A cysteine, set on a helix among aliphatic and acidic side chains, was the most distinctive residue of the site on this target, a glycosyltransferase family 2 protein from a Verrucomicrobiota bacterium (possibly a single domain of it). The binder was a 116-residue nanobody, numbered sequentially rather than by an antibody scheme. All structures and outcomes here were computed, and none was measured.

Target: MKVSVIIPVRDGARYIVSAIESVLGQTRPPAEVLVIDDGSRDGTKDIVSQLCACGVRLIRQRPAGAAAARNHGVKLARYDLFAFLDADDLWTSTKLEQQYAELRSDAALDMVFGHVRHFVSPDVEPTVRAKLRCPEESISGPHIGTMLIRREAFERVGSFETEWEIGEFLAWYARAQLLGLREKMLPAVLLERRLHTANQGILKRSERSAYVHILKKILDRRREDQLKLTLL

Starting nanobody: QVQLVESGGGLVQPRGSLRLSCAASGFTSSIRGISWYRQAPGKEREMVSTIFLKFGVKNYSDSVKGRFTISRDNAKNTVYLHMNSLKPEDTAVYYCNAFTRYESPWGQGTQVTVSS

Here is the predicted structure of the unmutated complex.
């Protein structure tokens, strides 16, 4: 089984190299890395182009949002397993190795998750850093950046919905739950989520506050679409 | 911890050239990349160029593309900014900034003045 990694990016010049390095530096490397450039206007294109010699594929699209970029990457992906990483986040070095071992040992398992740890980006100005609330504890809820999923399982659930500004993964995950996908949550931290000025308003509190916000968006969508939502 | 010292600034005539150096010391194995920034009087600090050390990826602002080149010494502890075709608009204090996983220290700056 081989892994296709999908990295959506828009205006990611500051952090995209570190994200890609965390993927290429996995103890069990992926078979391909697809960077989907969602209409970046900064140096992102030029930066990622320099990594193509390392096996990174750069695909550009008109701006359509992260969900659309992920769907585009899935359509172009060649291999048996999918994994996703946002351009401002990092994987821990053994993420793919640990998750691959679980999928290899249990053919009935569809997808594997892990924990998320947050950190304040070192380039955040000291006065802003002093005001940020960074969760000290890891978060164990499902997150797209920790998911390793079989292609056929992803295809059963279908594409990410593109009308969501936030919560597109939780909506996808709710569908996966309704379809009975088999999952495992590893206790290890697999994703390090970067806090910086562009995203600091989303995670100013504990993991519980961030999770409740996302869940509320899913529940509001469920009432409108009459979609059954299993509590996560 | 990482310390940075800039050098190589000075007074230069238009269309001249200058080479800035950013020497890193301390916990240098933690450095993932080095950026040059500049700040003209009354202006905000702006990015000029970045080099990411592991794969040698380089980035330039539009205002300096084709005129400036960032490079690193094989010794790995010094990054250079080769500035060619200098203009009066390039007059500023130039700072280097390292970024690691945990910190992003700045140097003290070096003055570049392009006579008008």
């Amino acid at each position: 089984m081989k892994v296709s990694v999908i990295i959506p990016v828009r205006d990611g010049a500051r952090y995209i190299v570190s994200a890609i390095e965390s993927v290429l530096g996995q103890t069990r490397p992926p078979a391909e890395v697809l960077v989907i450039d969602d209409g970046s206007r900064d140096g992102t294109k030029d930066i990622v182009s320099q990594l193509c010699a390392c096996g990174v594929r750069l695909i550009r699209q008109r701006p359509a949002g992260a969900a659309a970029a992920r769907n585009h990457g899935v359509k172009l992906a060649r291999y048996d397993l999918f994994a996703f990483l946002d351009a401002d986040d990092l994987w821990t070095s053994t993420k793919l190795e640990q998750q691959y071992a679980e999928l290899r040992s249990d053919a009935a398992l569809d997808m594997v998750f892990g924990h998320v740890r947050h950190f304040v980006s070192p380039d955040v100005e000291p006065t802003v850093r002093a005001k940020l609330r960074c969760p000290e504890e890891s978060i164990s809820g499902p997150h797209i950046g920790t998911m390793l999923i079989r292609r056929e399982a992803f295809e059963r659930v279908g594409s990410f919905e593109t009308e969501w500004e936030i919560g597109e993964f939780l909506a996808w995950y709710a569908r996966a739950q309704l379809l009975g996908l088999r999952e495992k949550m590893l206790p290890a931290v697999l994703l390090e989520r970067r806090l910086h000025t562009a995203n600091q308003g989303i995670l100013k509190r504990s993991e519980r506050s961030a999770y409740v916000h996302i869940l509320k968006k899913i529940l509001d969508r469920r009432r409108e679409d009459q979609l059954k939502l299993t509590l996560l | 911890q990482v310390q940075l010292v800039e050098s190589g600034g000075g007074l230069v005539q238009p269309r001249g050239s200058l080479r800035l150096s950013c020497a890193a010391s301390g916990f240098t194995s933690s450095i993932r990349g080095i950026s040059w920034y500049r700040q003209a009087p009354g202006k905000e600090r702006e990015m000029v160029s970045t080099i990411f050390l592991k794969f040698g990826v380089k980035n330039y602002s539009d205002s300096v593309k084709g005129r400036f080149t960032i490079s690193r010494d094989n010794a790995k502890n010094t990054v250079y900014l080769h500035m060619n075709s200098l203009k009066p608009e390039d007059t500023a204090v130039y700072y280097c900034n390292a970024f690691t996983r945990y910190e992003s220290p700045w140097g003290q700056g070096t003055q570049v003045t392009v006579s008008s």

Initially, the binder's CDR2 lay against target helix residues including V17, E21, I47, L51 and C54, while CDR3 reached P122 and E192. Each mutant was made from the best design so far, the incumbent, and compared with it. All replacements were in the binder.

## Mutant 1: R101K and S104A

R101K with S104A was evaluated for its effect on binding, and the prediction was favorable. In CDR3, K101 kept the arginine's salt bridge to target E192 and added contact with L90, although it lay near the like-charged R117. A104 rested against target P122 as serine had, and a methyl group may suit that nonpolar ring. Neither replacement could be credited alone, and both were carried forward.

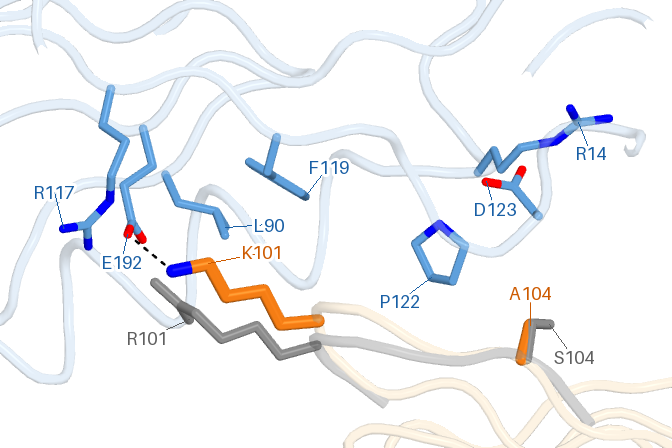
R101K and S104A near target L90, R117, P122 and E192, with old side chains in gray, new ones in orange and target residues in blue. Each close-up shows one of several predicted models, with close polar atoms joined by dashes; the text goes by what most predictions agree on, which may be fewer bonds.

## Mutant 2: F55L

The F55L mutant looked like a large step backward in the model. F55, in CDR2, had covered target E21, L24, L51 and C54, whereas the mutant could not be placed reliably on the target. Leucine is also hydrophobic, but probably lacked the breadth to span this patch.

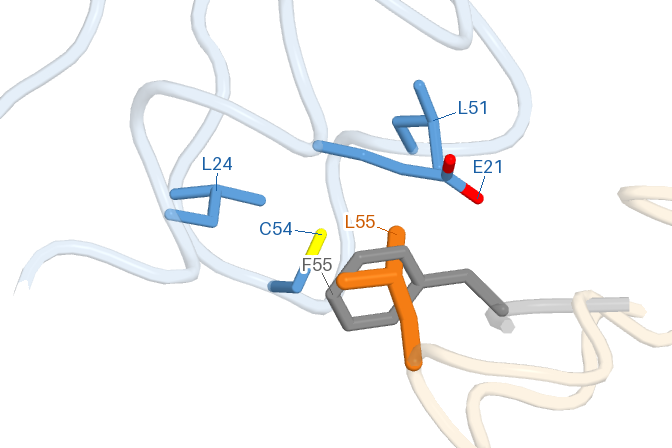
F55L with target E21, L24, L51 and C54.

## Mutant 3: K58L and T100G

Against the incumbent, the K58L and T100G mutant lost heavily on predicted affinity. K58, in CDR2, had made a backbone hydrogen bond to target Q50, and T100, in CDR3, had only grazed P122. No dependable complex emerged. Glycine may have loosened CDR3, but the two replacements were not separated.

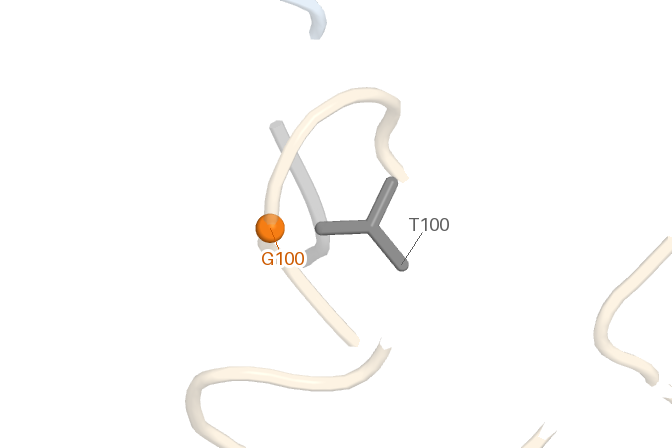
T100G laid onto the earlier design's pose, with no target residue close enough to draw.

## Mutant 4: F52W

The F52W mutant's predicted engagement with the target intensified greatly. F52, in CDR2, had contacted target V17, and W52 reached both V17 and I47. The larger indole ring probably filled more of the nonpolar space between these helical residues. This mutant became the incumbent.

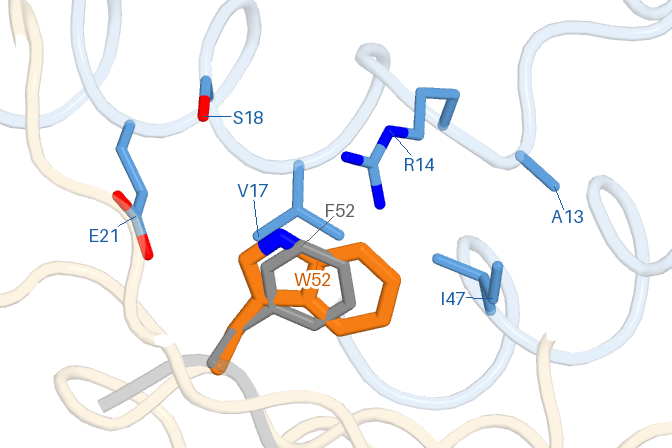
F52W with nearby target residues, including V17, E21 and I47.

## Mutant 5: R32L and K58R

With R32L and K58R, modelled binding dropped sharply. R32, in CDR1, only brushed target S18 and L90 in the incumbent, and L32 was similarly marginal at S18 and E21. R58 lost the backbone hydrogen bond to Q50. Binder K54 gained a salt bridge to target E21, while binder V57 left V17. These shifts suggested that CDR2 had been reseated, though either replacement could have been responsible.

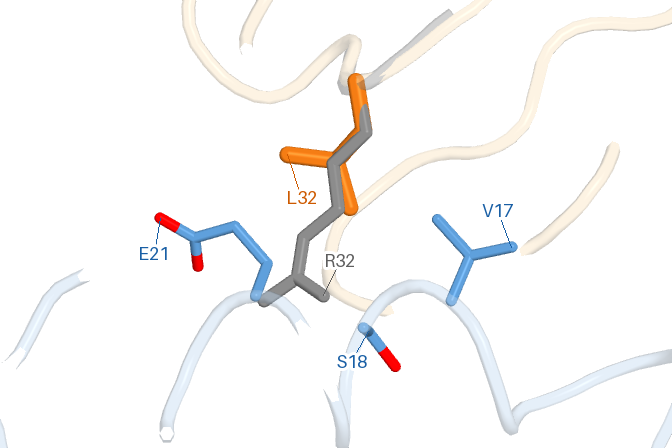
R32L with target V17, S18 and E21, the old binder laid onto the new pose.

## Mutant 6: K58T

K58T was assessed for its effect on binding, and the computed call was neutral. T58 preserved the hydrogen bond to target Q50, consistent with a contact that used the main chain and did not require lysine. The incumbent retained K58.

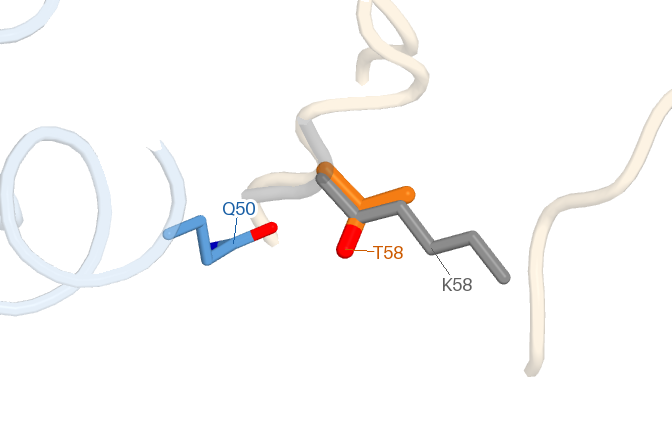
K58T beside target Q50.

## Mutant 7: F99R

The F99R mutant looked like a major setback in the prediction. F99, in CDR3, had no persistent target contact, yet the mutant yielded no reliable binding geometry. The contacts did not explain this result.

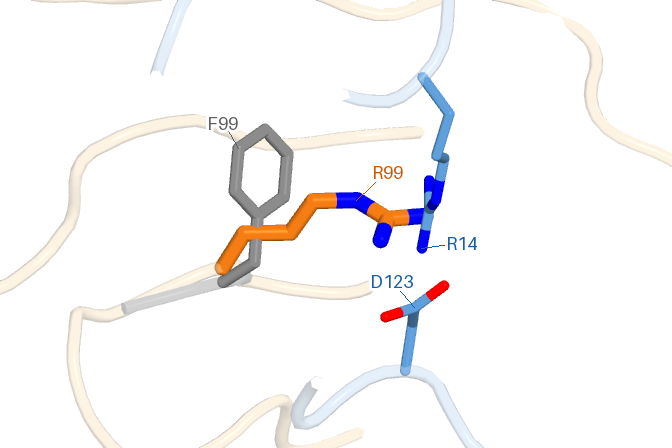
F99R laid onto the earlier design's pose, near target R14 and D123.

## Mutant 8: S35I and F55Y

Against the incumbent, the S35I and F55Y mutant fell far short on predicted affinity. Neither residue at CDR1 position 35 touched the target consistently, and Y55 met the same E21, L24, L51 and C54 as phenylalanine. The contacts therefore left the loss unexplained. The added hydroxyl may have suited the largely nonpolar patch poorly, or isoleucine may have crowded the binder's own structure.

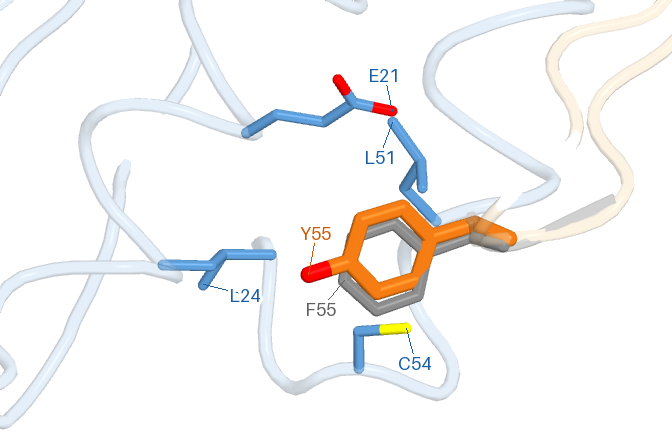
F55Y with target E21, L24, L51 and C54.

## Mutant 9: F55I

The F55I mutant's modelled engagement with the target faded. I55 retained target E21 and L51 and picked up V17, but lost L24 and C54. As with leucine, a smaller aliphatic side chain seemed unable to stand in for the flat ring.

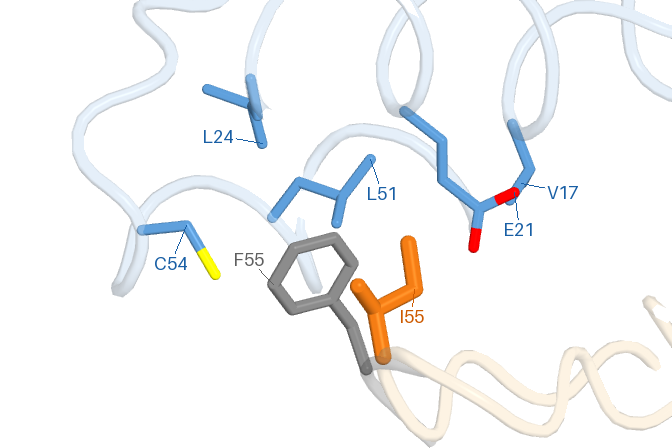
F55I with target V17, E21, L24, L51 and C54.

## Mutant 10: G33D and K101R

With G33D and K101R, binding rose, according to the model. Like glycine, D33 in CDR1 made no lasting target contact. The restored R101 kept the E192 salt bridge and exchanged contact with target L90 for F119, despite lying near R117. Binder F99 now met target P122 and D123, and binder K54 met E21, while V57 lost V17.

Both replacements were carried forward, and neither was isolated. Because each direction of the lysine and arginine exchange had appeared in an improved mutant, no preference between them was established.

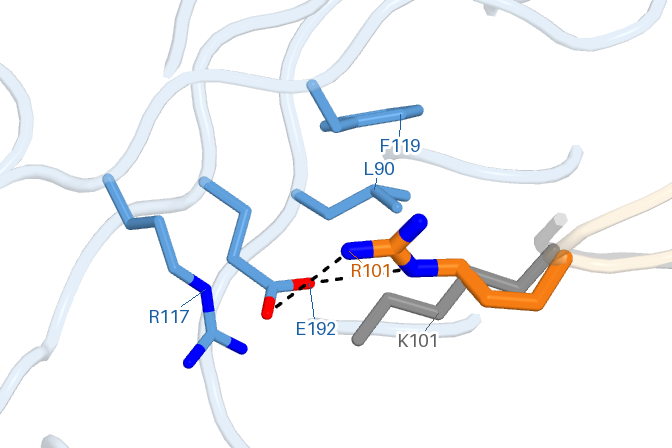
K101R with target L90, R117, F119 and E192.

## Mutant 11: W52V and A104F

W52V with A104F was evaluated, and the predicted effect on binding was strongly unfavorable. V52 kept target V17 but no longer reached I47. F104 added D123 to the P122 contact, while binder K54 gained a salt bridge to E21 and F55 reached V17. Losing the indole was a plausible cause, given the F52W result, although A104F may have contributed.

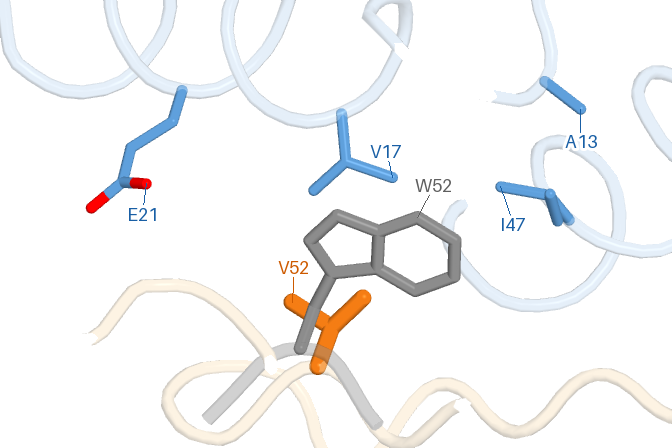
W52V with target A13, V17, E21 and I47.

## Mutant 12: K58T

On the updated incumbent, the K58T mutant looked like a wash in the model. The backbone hydrogen bond to target Q50 again survived, and the replacement was not adopted.

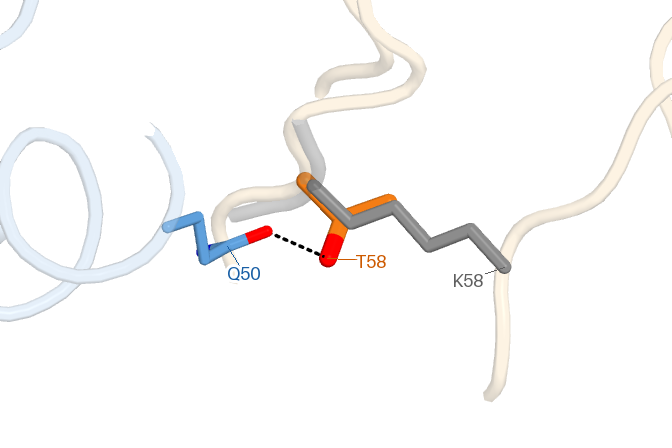
K58T next to target Q50.

## Mutant 13: K58T and F99R

Against the incumbent, the K58T and F99R mutant roughly tied on predicted affinity. T58 kept the bond to target Q50. R99 gave up P122 but formed a salt bridge with D123 and a hydrogen bond to the backbone of R14, whose positive charge lay close by. These gains and costs may have cancelled.

Since K58T alone was neutral, F99R appeared tolerated here, unlike in mutant 7. The intervening G33D and K101R may have changed its surroundings. The incumbent stood.

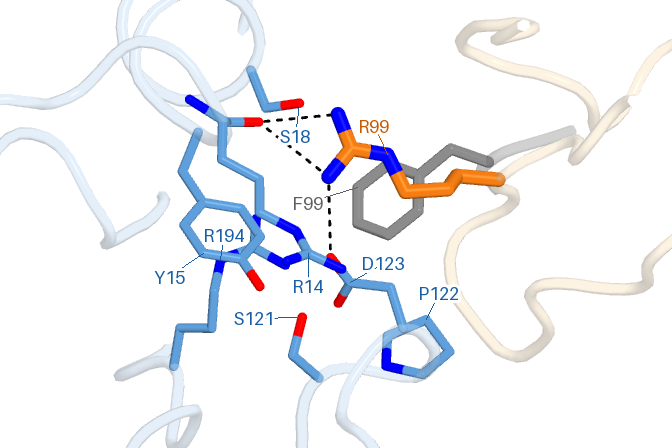
F99R with nearby target residues, including R14, P122 and D123.

## Mutant 14: K54F and N59P

The predicted engagement of the K54F and N59P mutant weakened greatly. In CDR2, K54 had lain against target E21, which F54 scarcely reached. P59 kept the asparagine's contact with I47, but binder W52 and V57 both lost theirs. A new salt bridge from binder R32 to E21 and contact between F55 and V17 did not compensate. Proline may have distorted CDR2, or the acidic E21 may have suited lysine better.

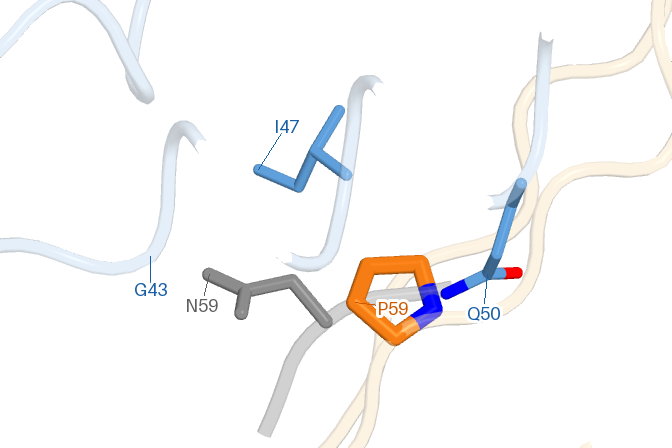
N59P with target G43, I47 and Q50.

## Mutant 15: V57A and F99E

With V57A and F99E, computed binding fell steeply. V57, in CDR2, had contacted target I47, Q50 and L51, whereas A57 met only V17. E99 kept P122 and formed a salt bridge with R194, but sat near the like-charged D123. Lost nonpolar contact and charge repulsion were both plausible causes.

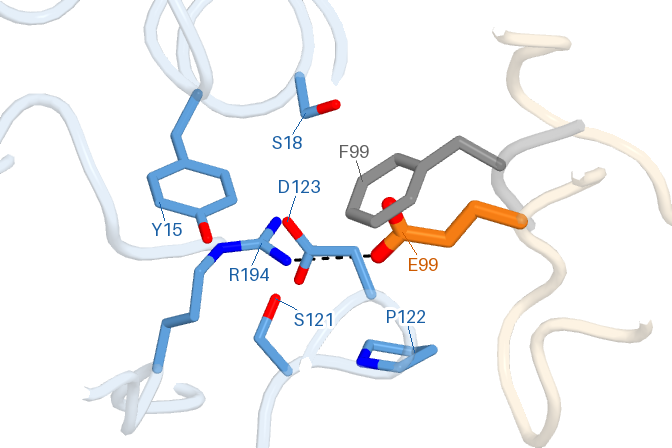
F99E with nearby target residues, including P122, D123 and R194.

## Final design

The best design overall was mutant 10, which differed from the start by G33D, F52W and S104A. It was predicted to bind far better than the starting nanobody, with a confidently modelled interface.

Final nanobody: QVQLVESGGGLVQPRGSLRLSCAASGFTSSIRDISWYRQAPGKEREMVSTIWLKFGVKNYSDSVKGRFTISRDNAKNTVYLHMNSLKPEDTAVYYCNAFTRYEAPWGQGTQVTVSS

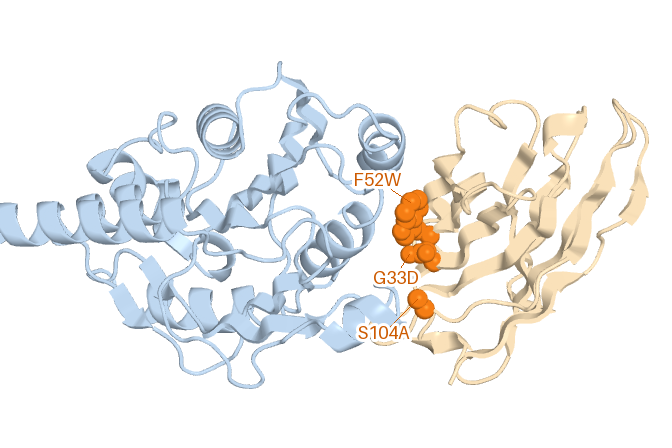
The final complex, with the target in pale blue, the binder in pale orange and side chains that differ from the start as orange spheres.

## What the target favored

The predictions favored large hydrophobic side chains in CDR2 against the target's helices. The clearest preferences were tryptophan at binder position 52, spanning V17 and I47, and phenylalanine at 55, covering E21, L24, L51 and C54. The binder's V57 and N59 also met target I47, with K54 against E21 and framework K65 paired with D46. Position 58 bonded to Q50 through its backbone and accepted lysine or threonine.

In CDR3, every incumbent had a positive charge at 101 facing target E192, and the best placed F99 and A104 against P122. The predictions argued against smaller aliphatic residues at 55, and arginine at 99 was at best neutral. Shrinking 52 or 57, tyrosine at 55, proline at 59, glutamate at 99 and glycine at 100 also warranted caution, although each fared poorly only alongside another replacement.